# Designing a minibinder against UPF0102 protein DES52_10310

The target is UPF0102 protein DES52_10310 from Deinococcus.

Target sequence: MKGADAEDLALKHLLDEGHELLARNFRVPGGELDLVTRQKGVVVFTEVKHRHATSHGAAAEMLTARKLALLRRTAAFFLHKTFGRDDVPCRFDFVAIQGDVSRGTLLHLENVE

Starting binder: MTKKSERKMKKQYRDAEKEVKKLEKIVAIMKKEGLDEGKTEELIERVDNLKGAMEIIEQVLALRNQ

Predicted structure:
């Protein structure tokens, strides 16, 4: 429930920014995409991270070059399945929600790759 | 990552940093004066959330330098 609430908040934010939803929770063996949208002709893959409280272990879930590479592979599957090709203009965004969904902080980082 | 997105992330960092400094001053005054403990706790949580956001921005920017 709480993960879905954070994803709902992220989606609302993207829709307010002119995104169109293409897919939600797209899954293949070995990979998952949280939100797939399109904005101004660009397909946007958005990863959503929700953290309820600050902690000393926050670094364990931080974005890494290896995680980005895995996301690119999963994104290629999506593009082939949806458009029949993978040379579609695209980018990767990150949405982090810190604290309570109703009162927390939403951070949208565009084009993190 | 584009130069535009990097500039935007740096601005997001600076804005969060300014808000943290502002809120920390307010929290210090509220603690010293013994004011509304519930509100003070809310502000402390907001500071922690902003610091968490700043850490995320730092990690993303660090990926560019790899």
């Amino acid at each position: 429930m709480k993960g879905a609430d954070a994803e709902d908040l992220a989606l609302k934010h993207l829709l307010d920014e002119g995104h169109e939803l293409l897919a939600r929770n797209f899954r293949v063996p070995g990979g998952e995409l949280d939100l797939v949208t399109r904005q101004k002709g660009v397909v946007v893959f958005t990863e959503v991270k929700h953290r309820h409280a600050t902690s000393h272990g926050a670094a364990a879930e931080m974005l890494t070059a290896r995680k980005l590479a895995l996301l690119r592979r999963t994104a290629a599957f999506f593009l082939h399945k949806t458009f029949g090709r993978d040379d579609v203009p695209c980018r990767f965004d990150f949405v982090a929600i810190q604290g309570d969904v109703s009162r927390g902080t939403l951070l949208h980082l565009e084009n993190v790759e | 990552m584009t130069k535009k997105s990097e500039r935007k992330m740096k601005k997001q960092y600076r804005d969060a940093e300014k808000e943290v400094k502002k809120l920390e001053k307010i929290v210090a005054i509220m603690k010293k004066e013994g004011l509304d403990e519930g509100k003070t706790e809310e502000l402390i949580e907001r500071v922690d959330n902003l610091k968490g956001a700043m850490e995320i921005i730092e990690q993303v920017l660090a990926l560019r330098n790899q």

Nothing here is measured: all structures and binding effects are computational predictions.

## Q66A

How does Q66A affect recognition of the target? The binder's last residue, Q66, sits in a loop and makes no lasting contact. Predicted recognition looks essentially the same. Alanine finds no partner either, and the starting design remains the running best.

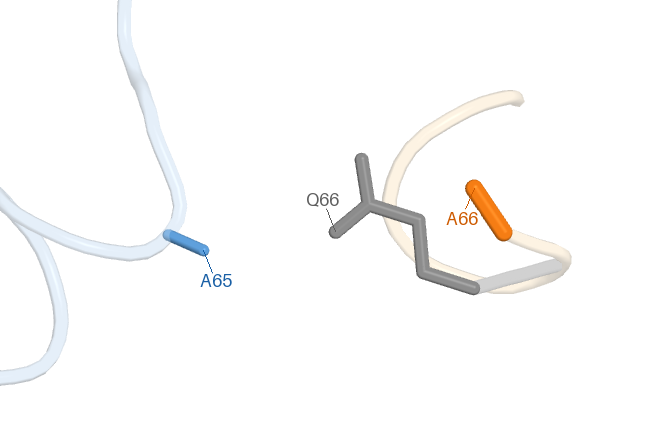
Q66A near target A65, with the old side chain gray, the new one orange and target residues blue. Throughout, dashed lines are the polar contacts of just the one model drawn; the text follows the consensus of the predictions, so the two can differ.

## E42K, A53V, I57R and L63I

Would this mutant outcompete the running best? In the binder's second helix, E42 forms a salt bridge with target R103, A53 grazes target Q98 and L107, I57 rests against target L107 and L109, and L63 meets the target's own L63.

No, it is predicted to lose badly. No reliable bound arrangement emerges. Lysine facing a positive arginine and a charge among leucines are both plausible causes, though neither is tested alone.

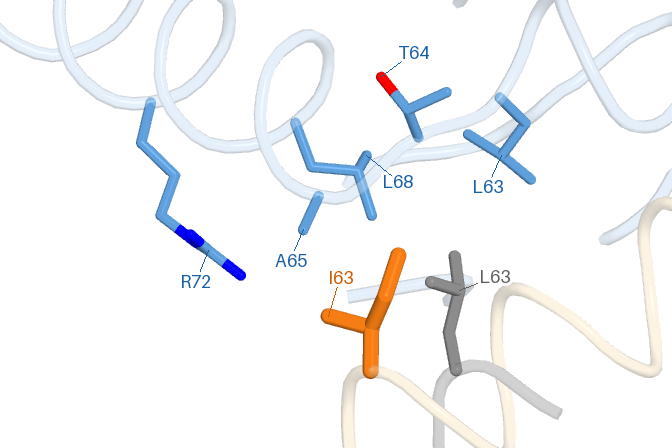
L63I beside target L63, T64, A65, L68 and R72.

## S5A, L50M, V60T and Q66G

Would these substitutions disrupt binding? Binder S5, in the first helix, brushes target E110 and N111, L50 brushes target T105, V60 nestles against target L63, L109 and V112, and Q66 is free.

Yes, modelled binding weakens. A5 and G66 change little, M50 loses its contact, and T60 lets go of target L63, although binder A53 settles against target L107. Threonine is about valine's size, so its hydroxyl may be unwelcome in this oily patch.

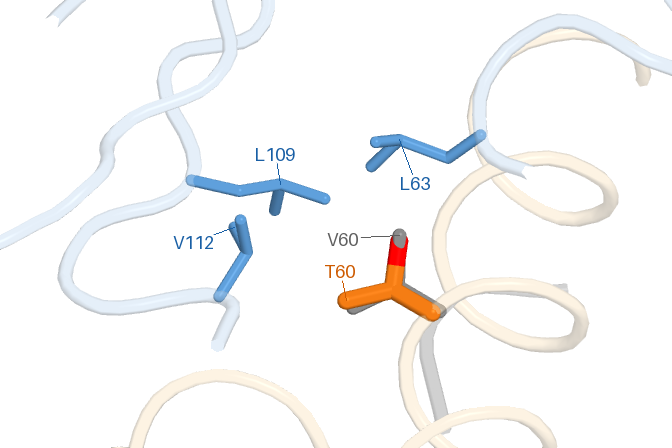
V60T with target L63, L109 and V112.

## N49S

Is N49S a good idea or a bad one? Binder N49, in the second helix, lies against target Q98 and hydrogen-bonds to its backbone.

A bad one: predicted binding drops. Yet serine keeps both interactions, and new contacts appear with target N111, T105 and L107. The contacts do not explain this loss.

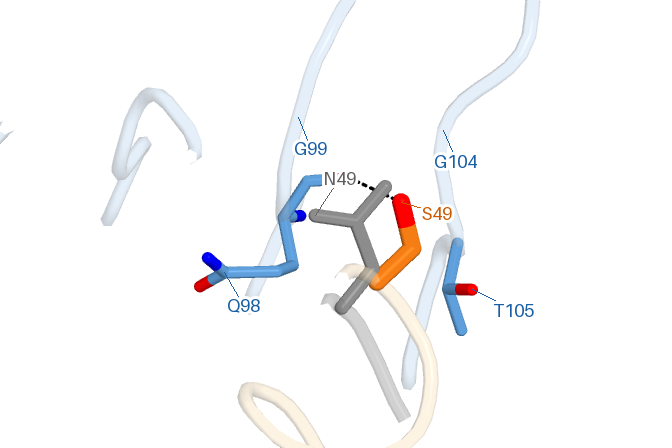
N49S with target Q98, G99, G104 and T105.

## S5Q, M9V, E42W and N49S

Is binding lost with this combination? Binder S5 skims target E110 and N111, M9 covers target L109 and V112, E42 pairs with target R103, and N49 holds target Q98.

Yes, predicted binding declines steeply, and the binder cannot be placed with confidence. N49S is already unfavorable alone; shortening M9 and removing the charge of E42 may add to the damage.

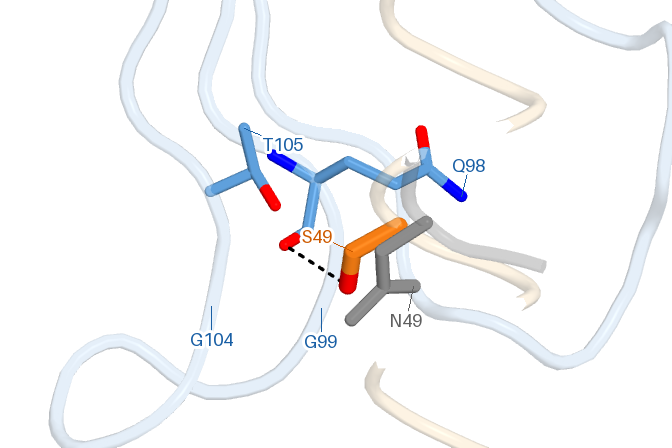
N49S, one of this mutant's substitutions, near target Q98 and T105.

## A53L

What does A53L do to recognition? From the second helix, binder A53 only just reaches target Q98 and L107.

Predicted recognition improves. Leucine lies against Q98, T105 and L107, while binder I56 gives up its contact with L107. The longer nonpolar side chain probably fills space over the target's strands that alanine leaves empty. This mutant becomes the running best.

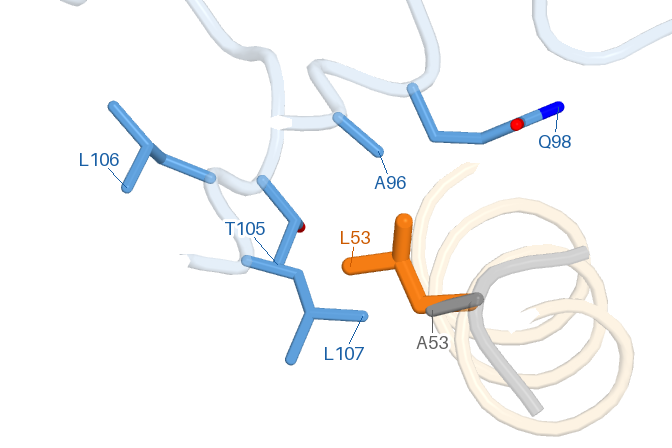
A53L among target A96, Q98, T105, L106 and L107.

## M9A, E45A, N49R and V60H

Could this mutant beat the new running best? Binder M9 and V60 share target L109 and V112, with V60 also reaching target L63. Binder E45 now supplies a salt bridge to target R103, and N49 leans on target Q98.

No, it is expected to fall far behind. The model offers no trustworthy complex. Stripping nonpolar surface, deleting a salt bridge and crowding valine's site with histidine could each contribute.

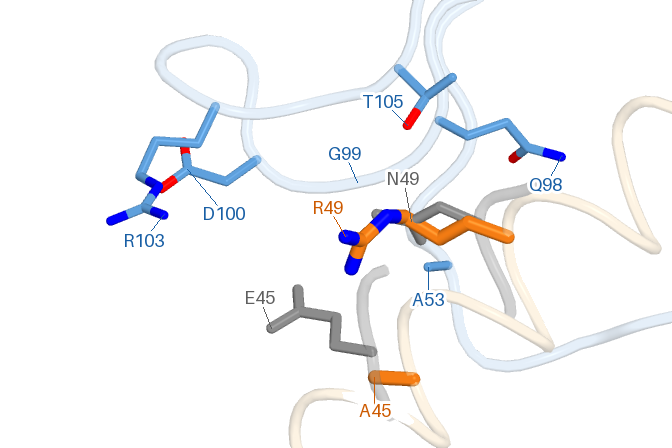
N49R and E45A near target Q98, D100, R103 and T105.

## V60A

Would V60A disrupt binding? Binder V60 sits against the nonpolar cluster of target L63, L109 and V112.

Yes, computed binding is weaker. Alanine scarcely reaches the two leucines and misses V112; a new contact between binder L63 and target T64 does not compensate. Removing two methyl groups probably leaves a gap.

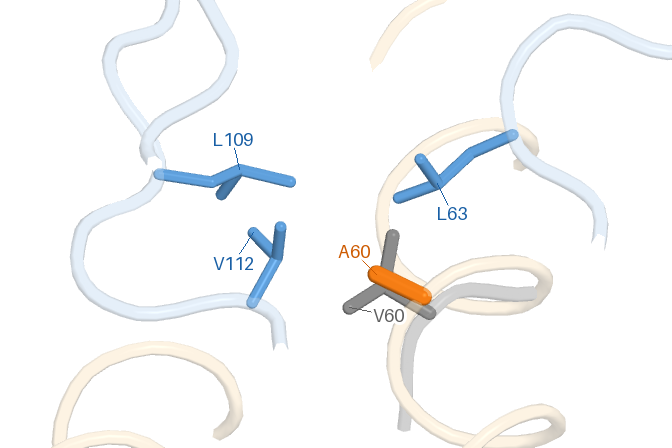
V60A facing target L63, L109 and V112.

## S5N, M9Y, I56T and R64L

Are these substitutions a good bet? In the binder's first helix, S5 grazes target E110 and N111, and M9 contacts target L109 and V112. In the second, I56 touches target F94, and R64 has no regular partner.

They are: predicted affinity rises. N5 hydrogen-bonds to the backbone of target N111. Y9 stays against target L109 and bonds to the backbone of E110 and N111. T56 bonds to target R51 and touches L107, while L64 covers target V112. Binder E55 also gains a salt bridge to R51, though binder M1 loses its backbone bond to target E113.

The gain may come from pairing exposed polar groups while keeping the oily patch covered, but no single substitution can claim it. All four carry forward.

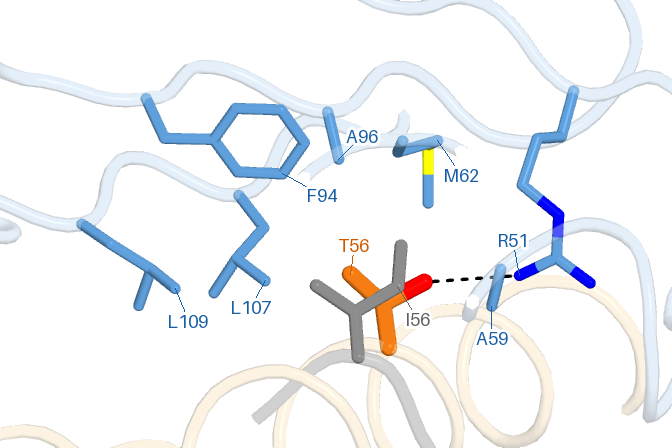
I56T with target R51, F94, L107 and L109.

## N5G, L53F, E55S and L63T

Does binding survive this set? Binder N5 bonds to the target's N111 backbone, L53 spans target Q98, T105 and L107, E55 engages target R51 and H56, and L63 lies against target L63 and T64.

No, the prediction is far poorer, with no dependable binding position. Glycine can destabilize a helix, serine cannot form a salt bridge, and phenylalanine may be too bulky, but their effects cannot be separated.

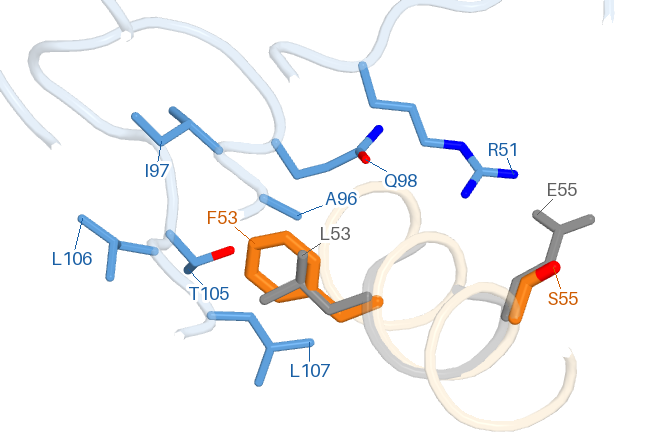
L53F and E55S near target R51, Q98, T105 and L107.

## V60A alongside Y9, T56 and L64

How does V60A affect recognition now that its neighbors have changed? Binder V60 currently contacts target L63 and L109.

Predicted recognition suffers severely, more than before. Alanine again hardly reaches either leucine. Binder M1 picks up target V112, but contacts with target R103, R51 and A59 are lost. Valine may therefore help seat the whole second helix.

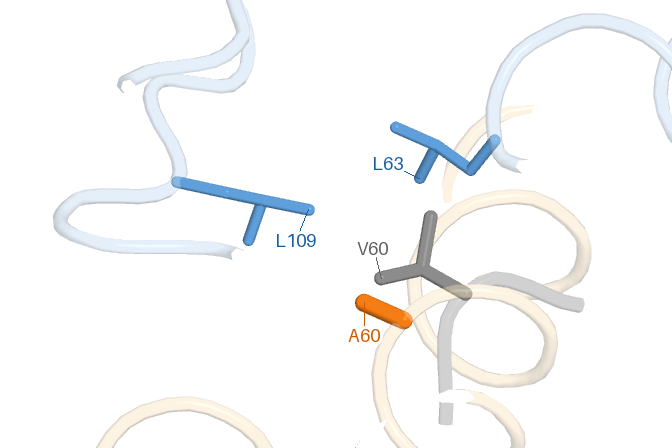
V60A beside target L63 and L109.

## G52S

Would G52S outcompete the running best? Binder G52, in the second helix, passes lightly by target R51 and Q98.

No, it is predicted to lose by a wide margin. Serine presses against Q98, and binder N5 and Y9 add some packing, but binder Q12, E45 and N49 lose packing with target L107, R103 and T105, respectively. The helix may lie so close here that even a small side chain displaces it.

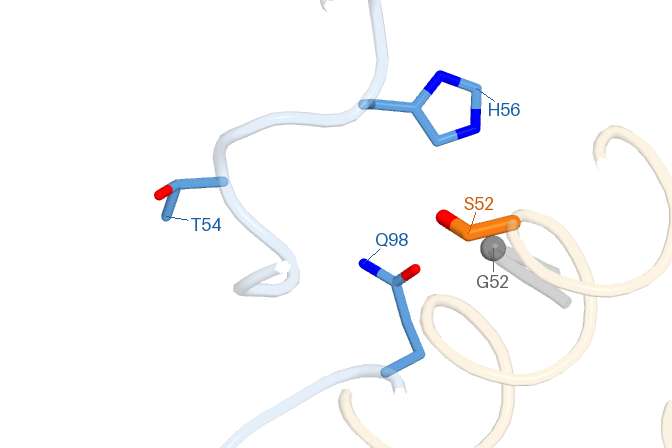
G52S near target T54, H56 and Q98.

## K8R, A16I, Q59E and L63A

Would this combination disrupt binding? Binder K8 forms a salt bridge with target E110, A16 has no partner, Q59 touches target A59 and bonds to its backbone, and L63 contacts target L63 and T64.

No, it enhances predicted binding. R8 bonds to the backbone of target E110, I16 brushes target L107, and E59 forms a salt bridge with target R51. A63 keeps only a faint contact, and binder Q12 stops packing against L107. The new charge pair is a plausible contributor, though it is not isolated. All four join the running best.

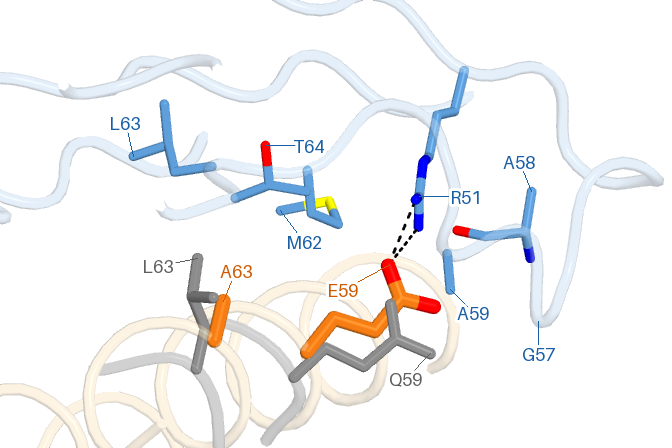
Q59E and L63A near target R51, A59, L63 and T64.

## K4R

Is K4R good or bad for binding? Binder K4, early in the first helix, has no persistent target contact.

Neither, really: predicted binding holds steady. Arginine keeps the charge and likewise finds no partner, so the running best retains lysine.

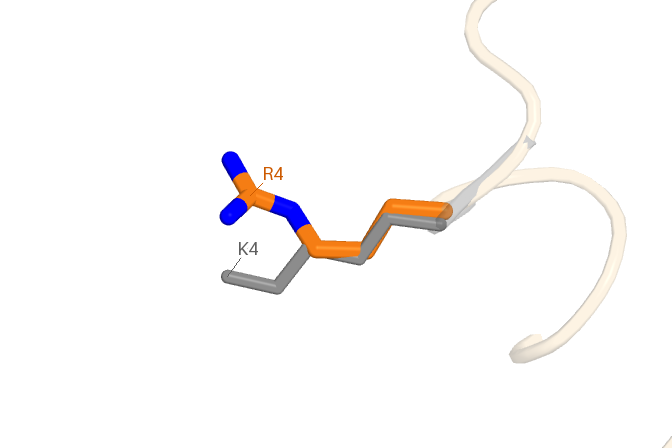
K4R, with no target residue near enough to draw.

## E45Q, L50H, E55H and A63F

Is binding lost with this mutant? Binder E45 pairs with target R103, L50 skims target T105, E55 bonds to target H56, and A63 skims target L63.

No, it is preserved in the model. Q45 gives up the salt bridge, H50 still skims T105, H55 bonds to the target's G57 backbone, and F63 spreads over target L63, T64, A65 and L68. Gains and losses may cancel, and the running best stays.

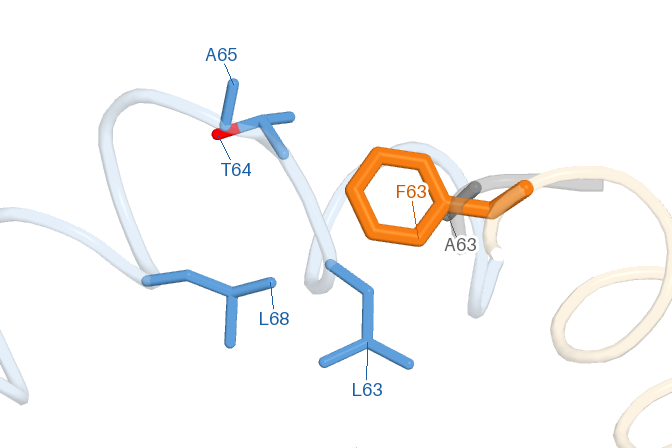
A63F against target L63, T64, A65 and L68.

## N49H, K51E, G52S and E55L

What happens to recognition with these substitutions? Binder N49 rests on target Q98 and T105, K51 is unengaged, G52 grazes target Q98, and E55 bonds to target H56.

Predicted recognition deteriorates sharply. H49 contacts target Q98 and G99, E51 remains free, S52 meets Q98, and L55 touches H56 without the hydrogen bond. Binder E59 also loses its bridge to target R51. G52S is the leading suspect, given its earlier result alone.

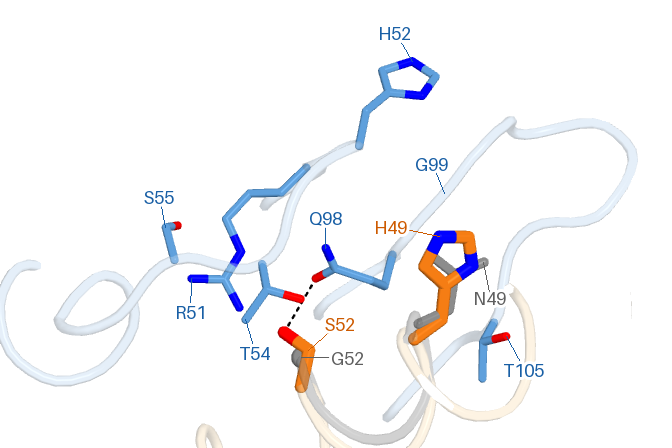
N49H and G52S near target R51, Q98, G99 and T105.

## I16R, E45A, E59D and L64F

Would this mutant win the competition for the target? Binder I16 brushes target L107, E45 and E59 bridge to target R103 and R51, and L64 covers target V112.

No, it is expected to lose. R16 and D59 bond to the backbone of target L106 and G57, respectively, and F64 adds target L63. However, both salt bridges vanish, as does binder E55's bond to target H56. Alanine has no charge, and aspartate may be too short to reach R51.

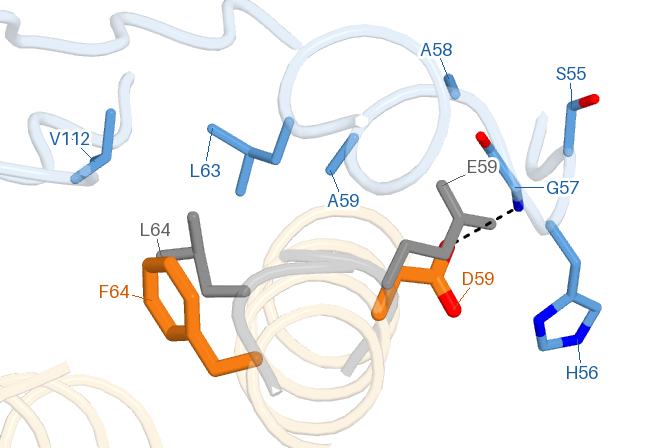
E59D and L64F near target G57, A59, L63 and V112.

## M30L

Would M30L disturb binding? Binder M30, in the first helix, makes no sustained contact with the target.

No, predicted binding looks undisturbed. Leucine is similarly nonpolar and stays off the interface. Binder E55's bond to target H56 disappears at no evident cost, and the running best is unchanged.

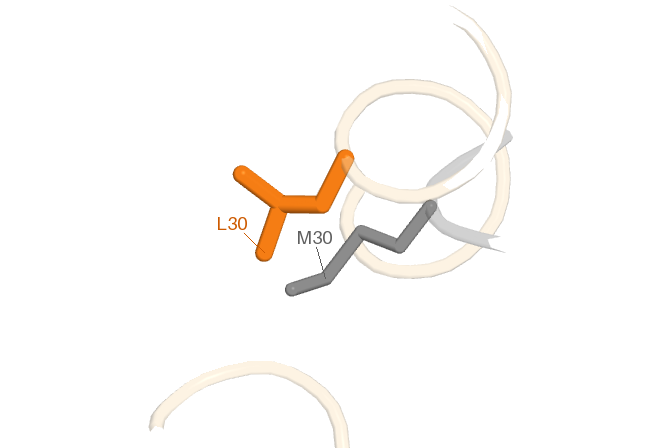
M30L, with no target residue close enough to show.

## What this target wants from a binder

The best design overall carries A53L, then S5N, M9Y, I56T and R64L, then K8R, A16I, Q59E and L63A. It is predicted to bind far better than the start, with a confidently modelled interface.

Final binder: MTKKNERRYKKQYRDIEKEVKKLEKIVAIMKKEGLDEGKTEELIERVDNLKGLMETIEEVLAALNQ

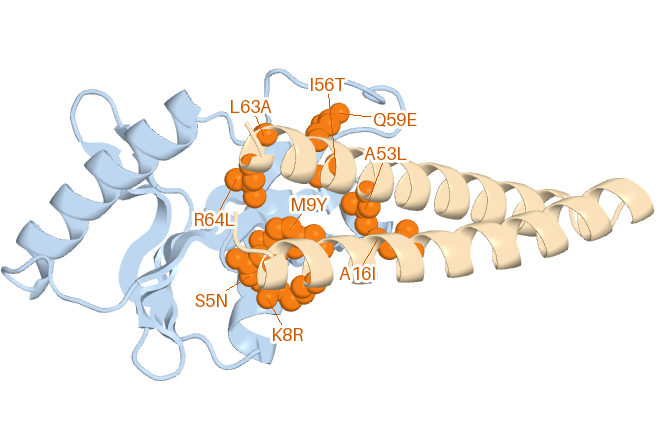
The final complex, with the target pale blue, the binder pale orange and side chains that differ from the start as orange spheres.

The predictions favor nonpolar side chains over the target's strands and nearby V112: binder L53 on target A96, Q98, T105 and L107, I57 on L107, V60 on F94 and L109, and L64 on V112. Single substitutions support leucine over alanine at binder position 53, valine over alanine at 60, glycine over serine at 52, and asparagine over serine at 49.

Around this core, the favored design supplies polar partners, although the evidence comes from grouped changes. Binder N5, R8, Y9 and Q12 hydrogen-bond to the target backbone at H108, E110 and N111. Binder T56 and E59 engage target R51, and E45 pairs with target R103.

The predictions argue against adding a side chain at binder position 52 or shrinking V60, and less directly against polar residues at 57 and 60 or removing both salt bridges together. The changes tried at binder positions 4, 30 and 66, which make no steady target contact, offer no predicted gain.